Q: What is the target?

A: TM_1254, a bacterial phosphatase for phosphorylated carbohydrates. The site spans a helix, neighbouring strands and their loops.

Q: The binder is a 69-residue minibinder, and these are the sequences.

Target: MEKSKLVICDLDGTLFDTRRVNYMAYREAIERAGLPVIFDYDIYVEKCWGPTYRGFLPIMGVPENRFEEIHDAKKLYYEENLKYATENTHLFNIIKAMKNEYHTAVVTSGSSNSKDILRYFGRLELFDVIFTIDDVKNGKPDPEGFLKAMEYFKVKPEDTIIFEDSDVGLAAARKTGASICVVDDFK

Starting binder: MIEEILEKFKEAINKDKELAIDLFIQLLEYAMKHGLEIKAELLKGTPEEYEKFLKDFEEVLEEYEKKKK

Predicted complex (target, then binder):
Amino acid sequence: MEKSKLVICDLDGTLFDTRRVNYMAYREAIERAGLPVIFDYDIYVEKCWGPTYRGFLPIMGVPENRFEEIHDAKKLYYEENLKYATENTHLFNIIKAMKNEYHTAVVTSGSSNSKDILRYFGRLELFDVIFTIDDVKNGKPDPEGFLKAMEYFKVKPEDTIIFEDSDVGLAAARKTGASICVVDDFK
Amino acid sequence: MIEEILEKFKEAINKDKELAIDLFIQLLEYAMKHGLEIKAELLKGTPEEYEKFLKDFEEVLEEYEKKKK
């Protein structure tokens, strides 16, 4: 069947509640790197949930010259904490129903191990492509990732629906001209 | 017509989850065609969540129809 439409989903806060998973992974990465852990879960949720890792790592006390080191190390601890995630089962059912007529994509501010959570919950096959922070020069609120997905499938914004939950993600999505469904399931 | 879809959606919410999802997608497609932004709080897909969505959609639609005059 020829598909002429595109649905794009954010991952963190949209398809999954990954707040505790990411918190634990970064905490471990920072501690193992010999840096003091200067944040708790409440600080993480309040200040670090939303921006890309370059935006929140200074809040965690990470010097700029160690951003890539900590981001890469975080990936080592992400997988062992996947049990703390909650999936948005109903949104996955919606995506499954759309798949016959829509190309499906994830555009996430998360790292390359975003595939790991989709695989862990048996959802990887629902998405034709996954673009992470590593696939763009400019992260959200820049629309680059969303536009990259549209270009990949050659689908115009007027034929695209974006599911997003965050202020920075919605700012990115609104710059594309695509239709937006605001997800507020994990608040 | 959009009114017919809304009526079918209202009836499906409590009776047929798969039909409710299909009609929800049709409402998203209507919004896409007409440049409307939608908010969805549908974590569990309960009738109450769908009823709230429907109310919010109808408000967006009413405001849209007023501006077309």

How do they meet?

A: The binder's second helix lies across a largely hydrophobic target patch that includes I94, M98, F163 and C181. Binder residues 38 to 40 pair with the target strand around V182, and the following loop passes target H90, D184 and D185. Every structure and outcome here is computed, not measured. Each step mutates the parent sequence, meaning the best design so far.

Q: Is it true that L to F at position 28 would leave binding unaffected?

A: No, predicted binding drops sharply. The binder's helical L28 rests against target F163 and C181. Phenylalanine keeps C181 but trades F163 for I161, and contacts loosen at binder positions 29, 32 and 42. The rigid ring probably fits this space poorly.

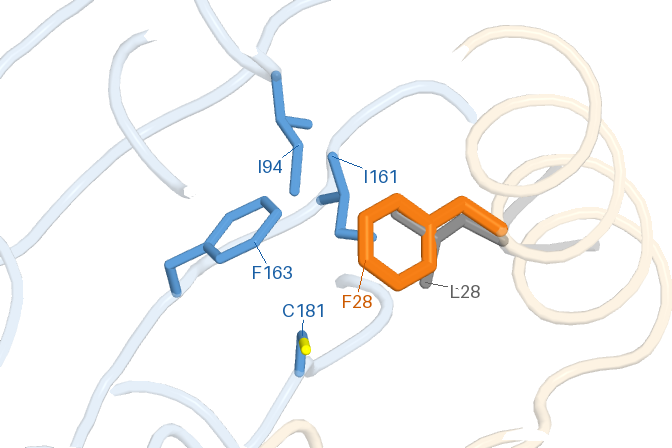
L to F at position 28 near target I94, I161, F163 and C181, with the old side chain gray, the new one orange and target residues blue. Each close-up shows one of several predicted models, with close polar atoms joined by dashes; the text follows the consensus of the predictions, so the two can differ.

Q: Any binding benefit from E to I at position 29?

A: None, it's a predicted liability. On the same helix, E29 forms a salt bridge with target K5 and a hydrogen bond to Y102. Isoleucine can make neither and only grazes Y102. Those bonds apparently outweigh any repulsion from target E101.

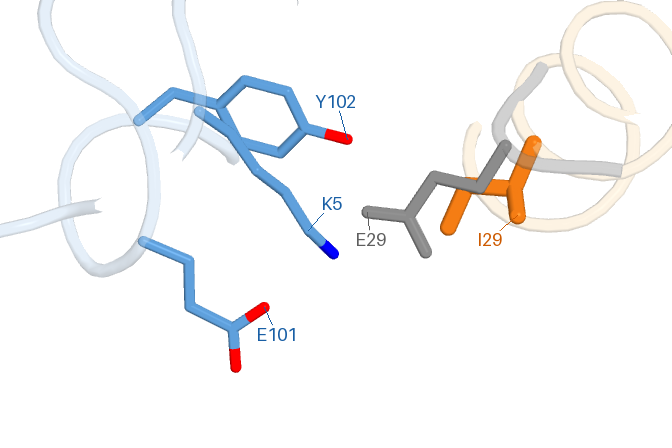
E to I at position 29, with target K5, E101 and Y102.

Q: True or false: K to P at position 44 strengthens binding.

A: False; modelled binding gets weaker. Either residue in this loop only brushes target H90, but binder L42 loses its backbone hydrogen bond to H90. Proline restricts the backbone and may reshape the loop.

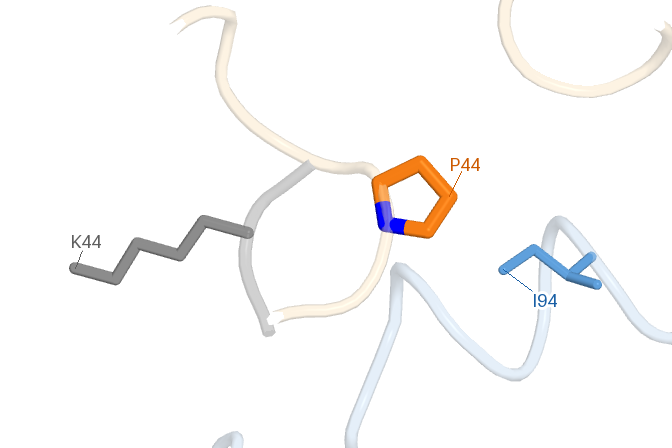
K to P at position 44 near target I94, with the old binder overlaid on the new pose.

Q: Hypothetically, would E to P at position 29 make binding worse or better?

A: Worse, by prediction. Proline touches target K5 but, like isoleucine, gives up the salt bridge and the bond to Y102. It may also distort the helix. A new salt bridge from binder K33 to target D159 seems not to compensate.

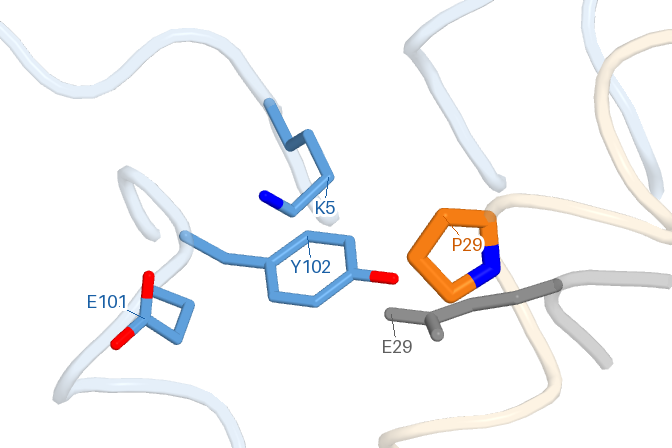
E to P at position 29, with target K5, E101 and Y102.

Q: Is binding enhanced by I to M at position 25?

A: No, it is predicted to diminish. The helical I25 nestles against target I94, A97 and M98. Methionine keeps A97 and M98 but misses I94, while binder L28 slips off C181. A compact, branched side chain may seat the helix better.

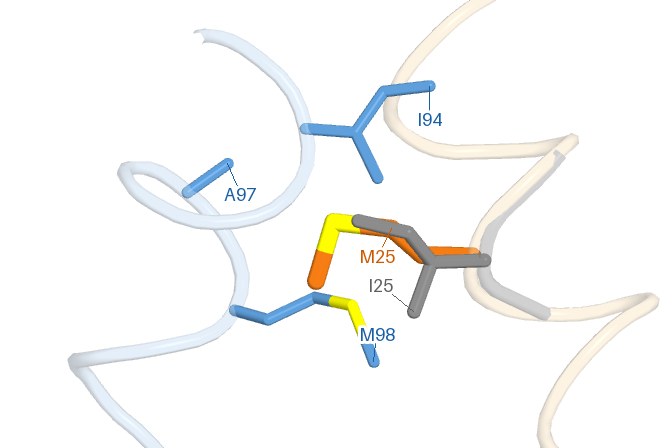
I to M at position 25, with target I94, A97 and M98.

Q: Should E to S at position 41 be considered a downgrade from the parent sequence?

A: No, a predicted upgrade. In the binder's loop, E41 puts a negative charge beside target D184. Serine removes that likely repulsion and hydrogen-bonds to D185 and the backbone of D184, which plausibly outweighs binder L42 losing hold of H90. S41 joins the parent sequence.

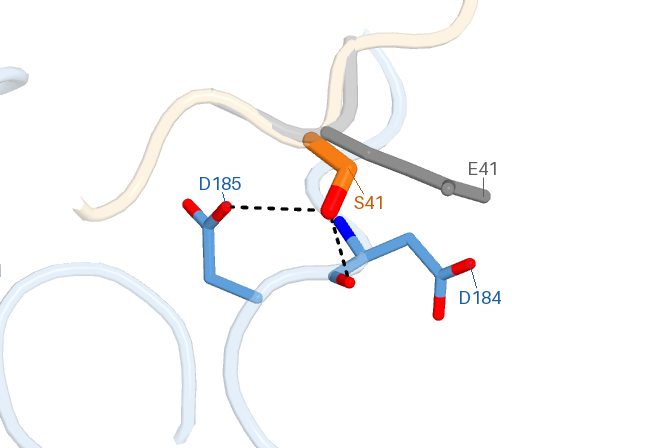
E to S at position 41, with target D184 and D185.

Q: Would I to K at position 25 leave binding unaffected?

A: No, computed binding drops. Lysine keeps target M98 and gains a salt bridge with E101, but leaves A97. Binder L28 also loses F163, and M32 loses E158 and I161. As with methionine, a long, flexible side chain seems to unsettle the helix's packing.

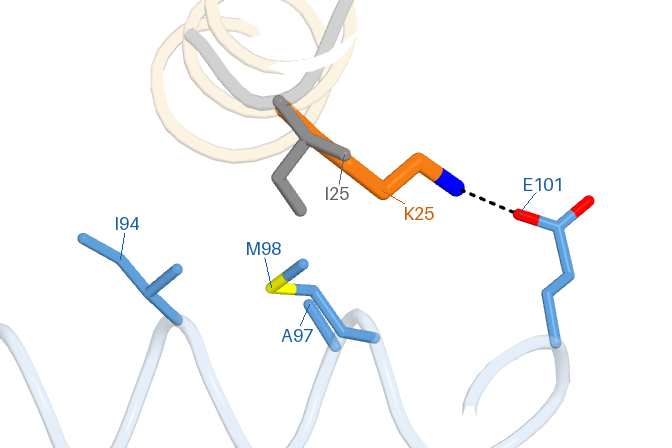
I to K at position 25, with target I94, A97, M98 and E101.

Q: Any benefit from L to H at position 42?

A: None, the prediction is unfavorable. The backbone hydrogen bond from this loop position moves from target D185 to D184, while binder A40 and S41 lose their bonds to the D184 backbone. Histidine appears to pull the strand's end out of alignment.

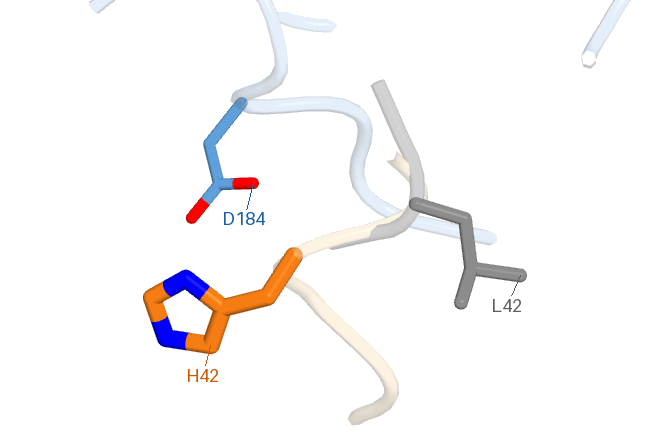
L to H at position 42 near target D184, with the old binder overlaid on the new pose.

Q: True or false: L to G at position 42 strengthens binding.

A: False; binding is expected to weaken. Glycine keeps the backbone bond to target D185, yet binder A40 and S41 again let go of the D184 backbone. Without a side chain here, the loop may be too flexible.

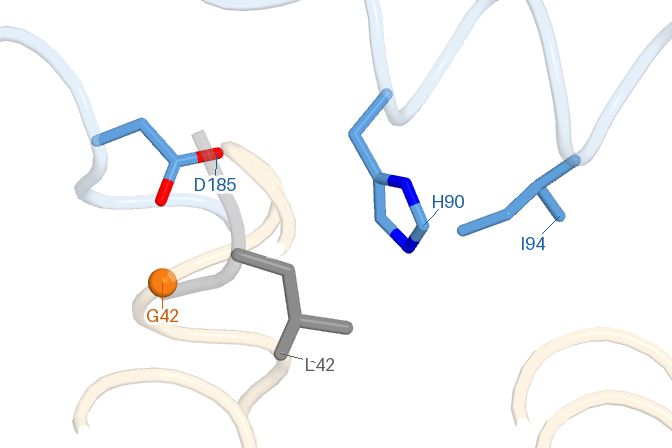
L to G at position 42, with target H90, I94 and D185.

Q: Would I to V at position 38 make binding worse or better?

A: Better, in the model. Both residues hydrogen-bond through the backbone to target I180 and V182 and touch C181, so local contacts don't explain it. Valine suits strands, and its smaller size may let the helix settle, since binder I25 regains target I94. V38 is carried forward alongside S41.

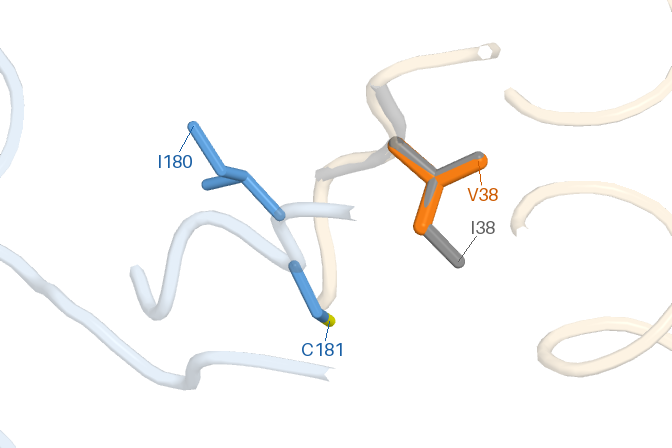
I to V at position 38, with target I180 and C181.

Q: Is binding enhanced by L to Y at position 42?

A: No, predicted binding is diminished. Tyrosine keeps the D185 bond and reaches target H90, L91, I94 and F163. However, binder L28 loses C181 and S41 separates from D184. The ring may win its contacts by displacing its neighbours.

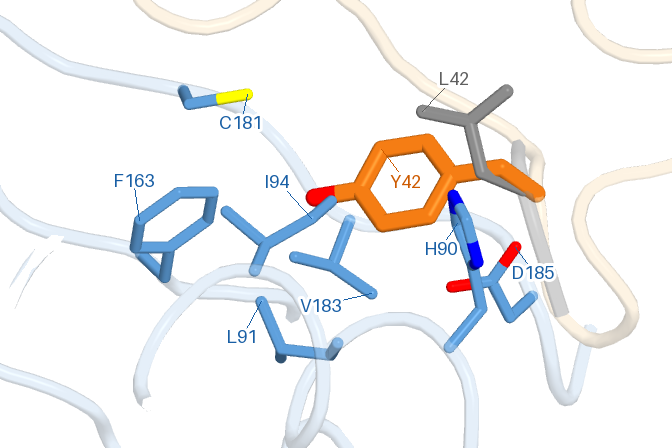
L to Y at position 42, with target H90, L91, I94, F163, C181, V183 and D185.

Q: Is M to R at position 32 a downgrade?

A: No, essentially a lateral move in the predictions. The helical M32 lies along target residues 158 to 161 and S179. Arginine retains most of that, adding a salt bridge with D159 and a hydrogen bond to the E158 backbone, but brings positive charge near K5. These effects may cancel, and M32 stays.

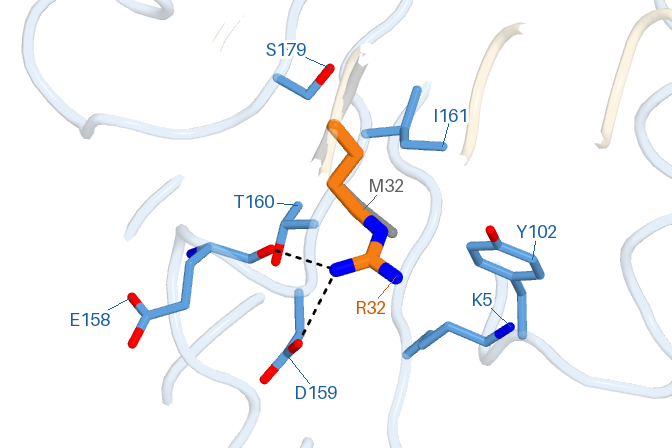
M to R at position 32, with target K5, Y102, E158, D159, T160, I161 and S179.

Q: Is it true that L to I at position 42 would leave binding unaffected?

A: Yes, essentially unaffected, as modelled. Isoleucine keeps the backbone bond to target D185, adds contact with H90 and costs its neighbours nothing. A similarly sized aliphatic residue seems to preserve the loop's shape. The parent sequence keeps L42.

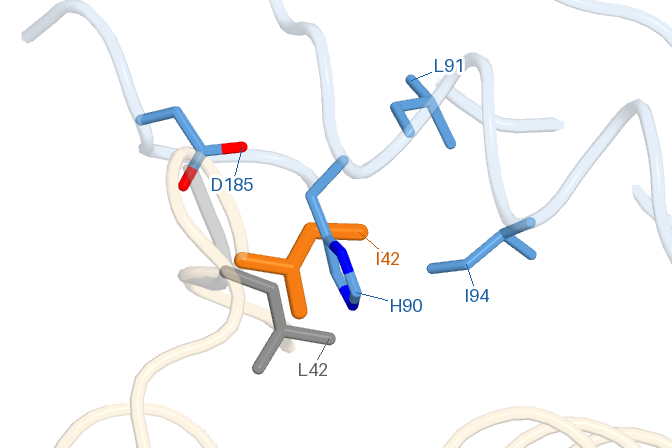
L to I at position 42, with target H90, L91, I94 and D185.

Q: Any benefit from L to N at position 42?

A: None, it's a computed liability. Asparagine keeps the D185 bond and adds a backbone hydrogen bond to target H90, but binder S41 loses its bond to the D184 backbone. Histidine, glycine and tyrosine break that same bond while isoleucine spares it, suggesting that position 42 helps place its neighbour.

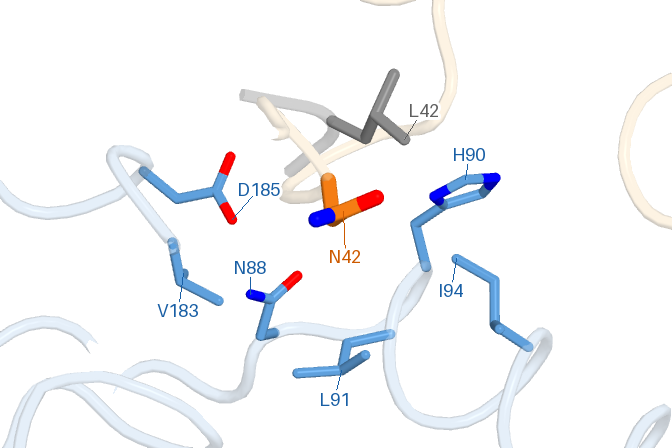
L to N at position 42, with target N88, H90, L91, I94, V183 and D185.

Q: True or false: L to V at position 43 strengthens binding.

A: False; predicted binding weakens. In the binder's loop, L43 touches target N88, D185 and F186, with a backbone hydrogen bond to D185. Valine keeps all of this and adds a backbone bond to H90, so the contacts don't account for the drop.

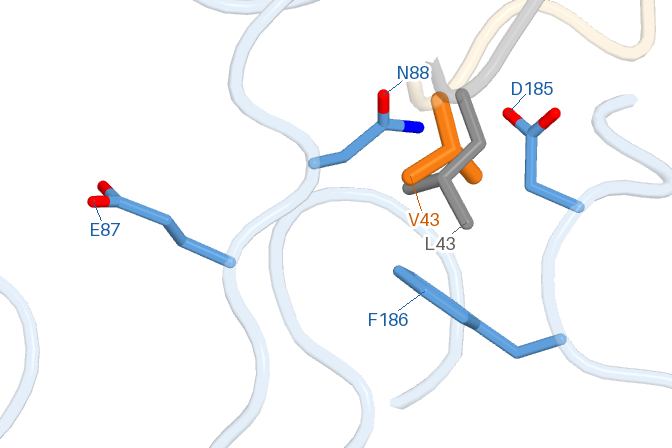
L to V at position 43, with target E87, N88, D185 and F186.

Q: Would L to Q at position 43 make binding worse or better?

A: Better, by prediction. Glutamine gives up target N88 and the hydrogen bond to D185, but still touches D185 and F186, and its backbone bonds to T89 and H90. Binder L42 gains backbone bonds to H90 and L91. Valine also bonds to H90, so the gain more likely comes from this broader reseating of the loop. Q43 is kept.

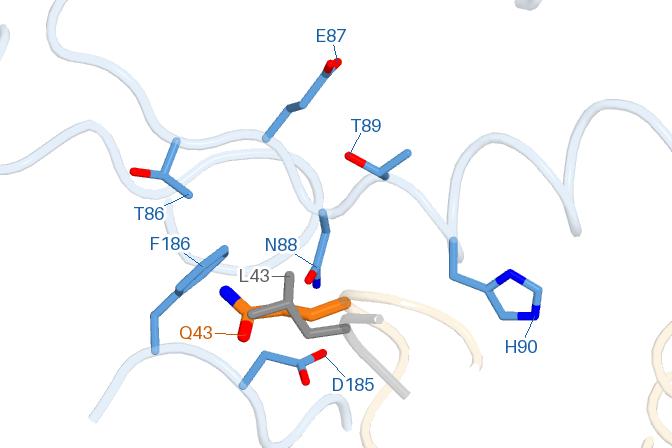
L to Q at position 43, with target T86, E87, N88, T89, H90, D185 and F186.

Q: Which design is best overall?

A: The one combining I to V at position 38, E to S at position 41 and L to Q at position 43. Its predicted binding is far better than the start's, and its interface is modelled with confidence.

Final binder: MIEEILEKFKEAINKDKELAIDLFIQLLEYAMKHGLEVKASLQKGTPEEYEKFLKDFEEVLEEYEKKKK

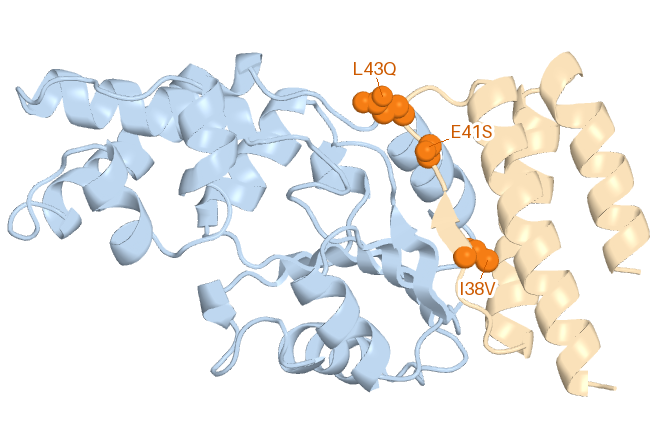
The final complex, with the target pale blue, the binder pale orange and side chains that differ from the start as orange spheres.

Q: What does this target want from a binder?

A: On the binder's helix, the predictions favor branched aliphatic residues, I25 and L28, against the target's hydrophobic patch, flanked by binder I21 and F24. They favor glutamate at 29 for target K5 and Y102, and accept methionine or arginine at 32. Binder residues 38 to 40 pair with the target backbone from I180 to D184, with valine preferred over isoleucine at 38. The loop does best with a small polar serine at 41, leucine or isoleucine at 42, and glutamine at 43.

The predictions argue against phenylalanine at 28, long flexible side chains at 25, losing the polar bonds at 29, an acid at 41 beside target D184, valine at 43, and proline at 29 or 44. At 42, avoid glycine and polar or aromatic residues, whose effects on neighbouring contacts seem to outweigh anything they add.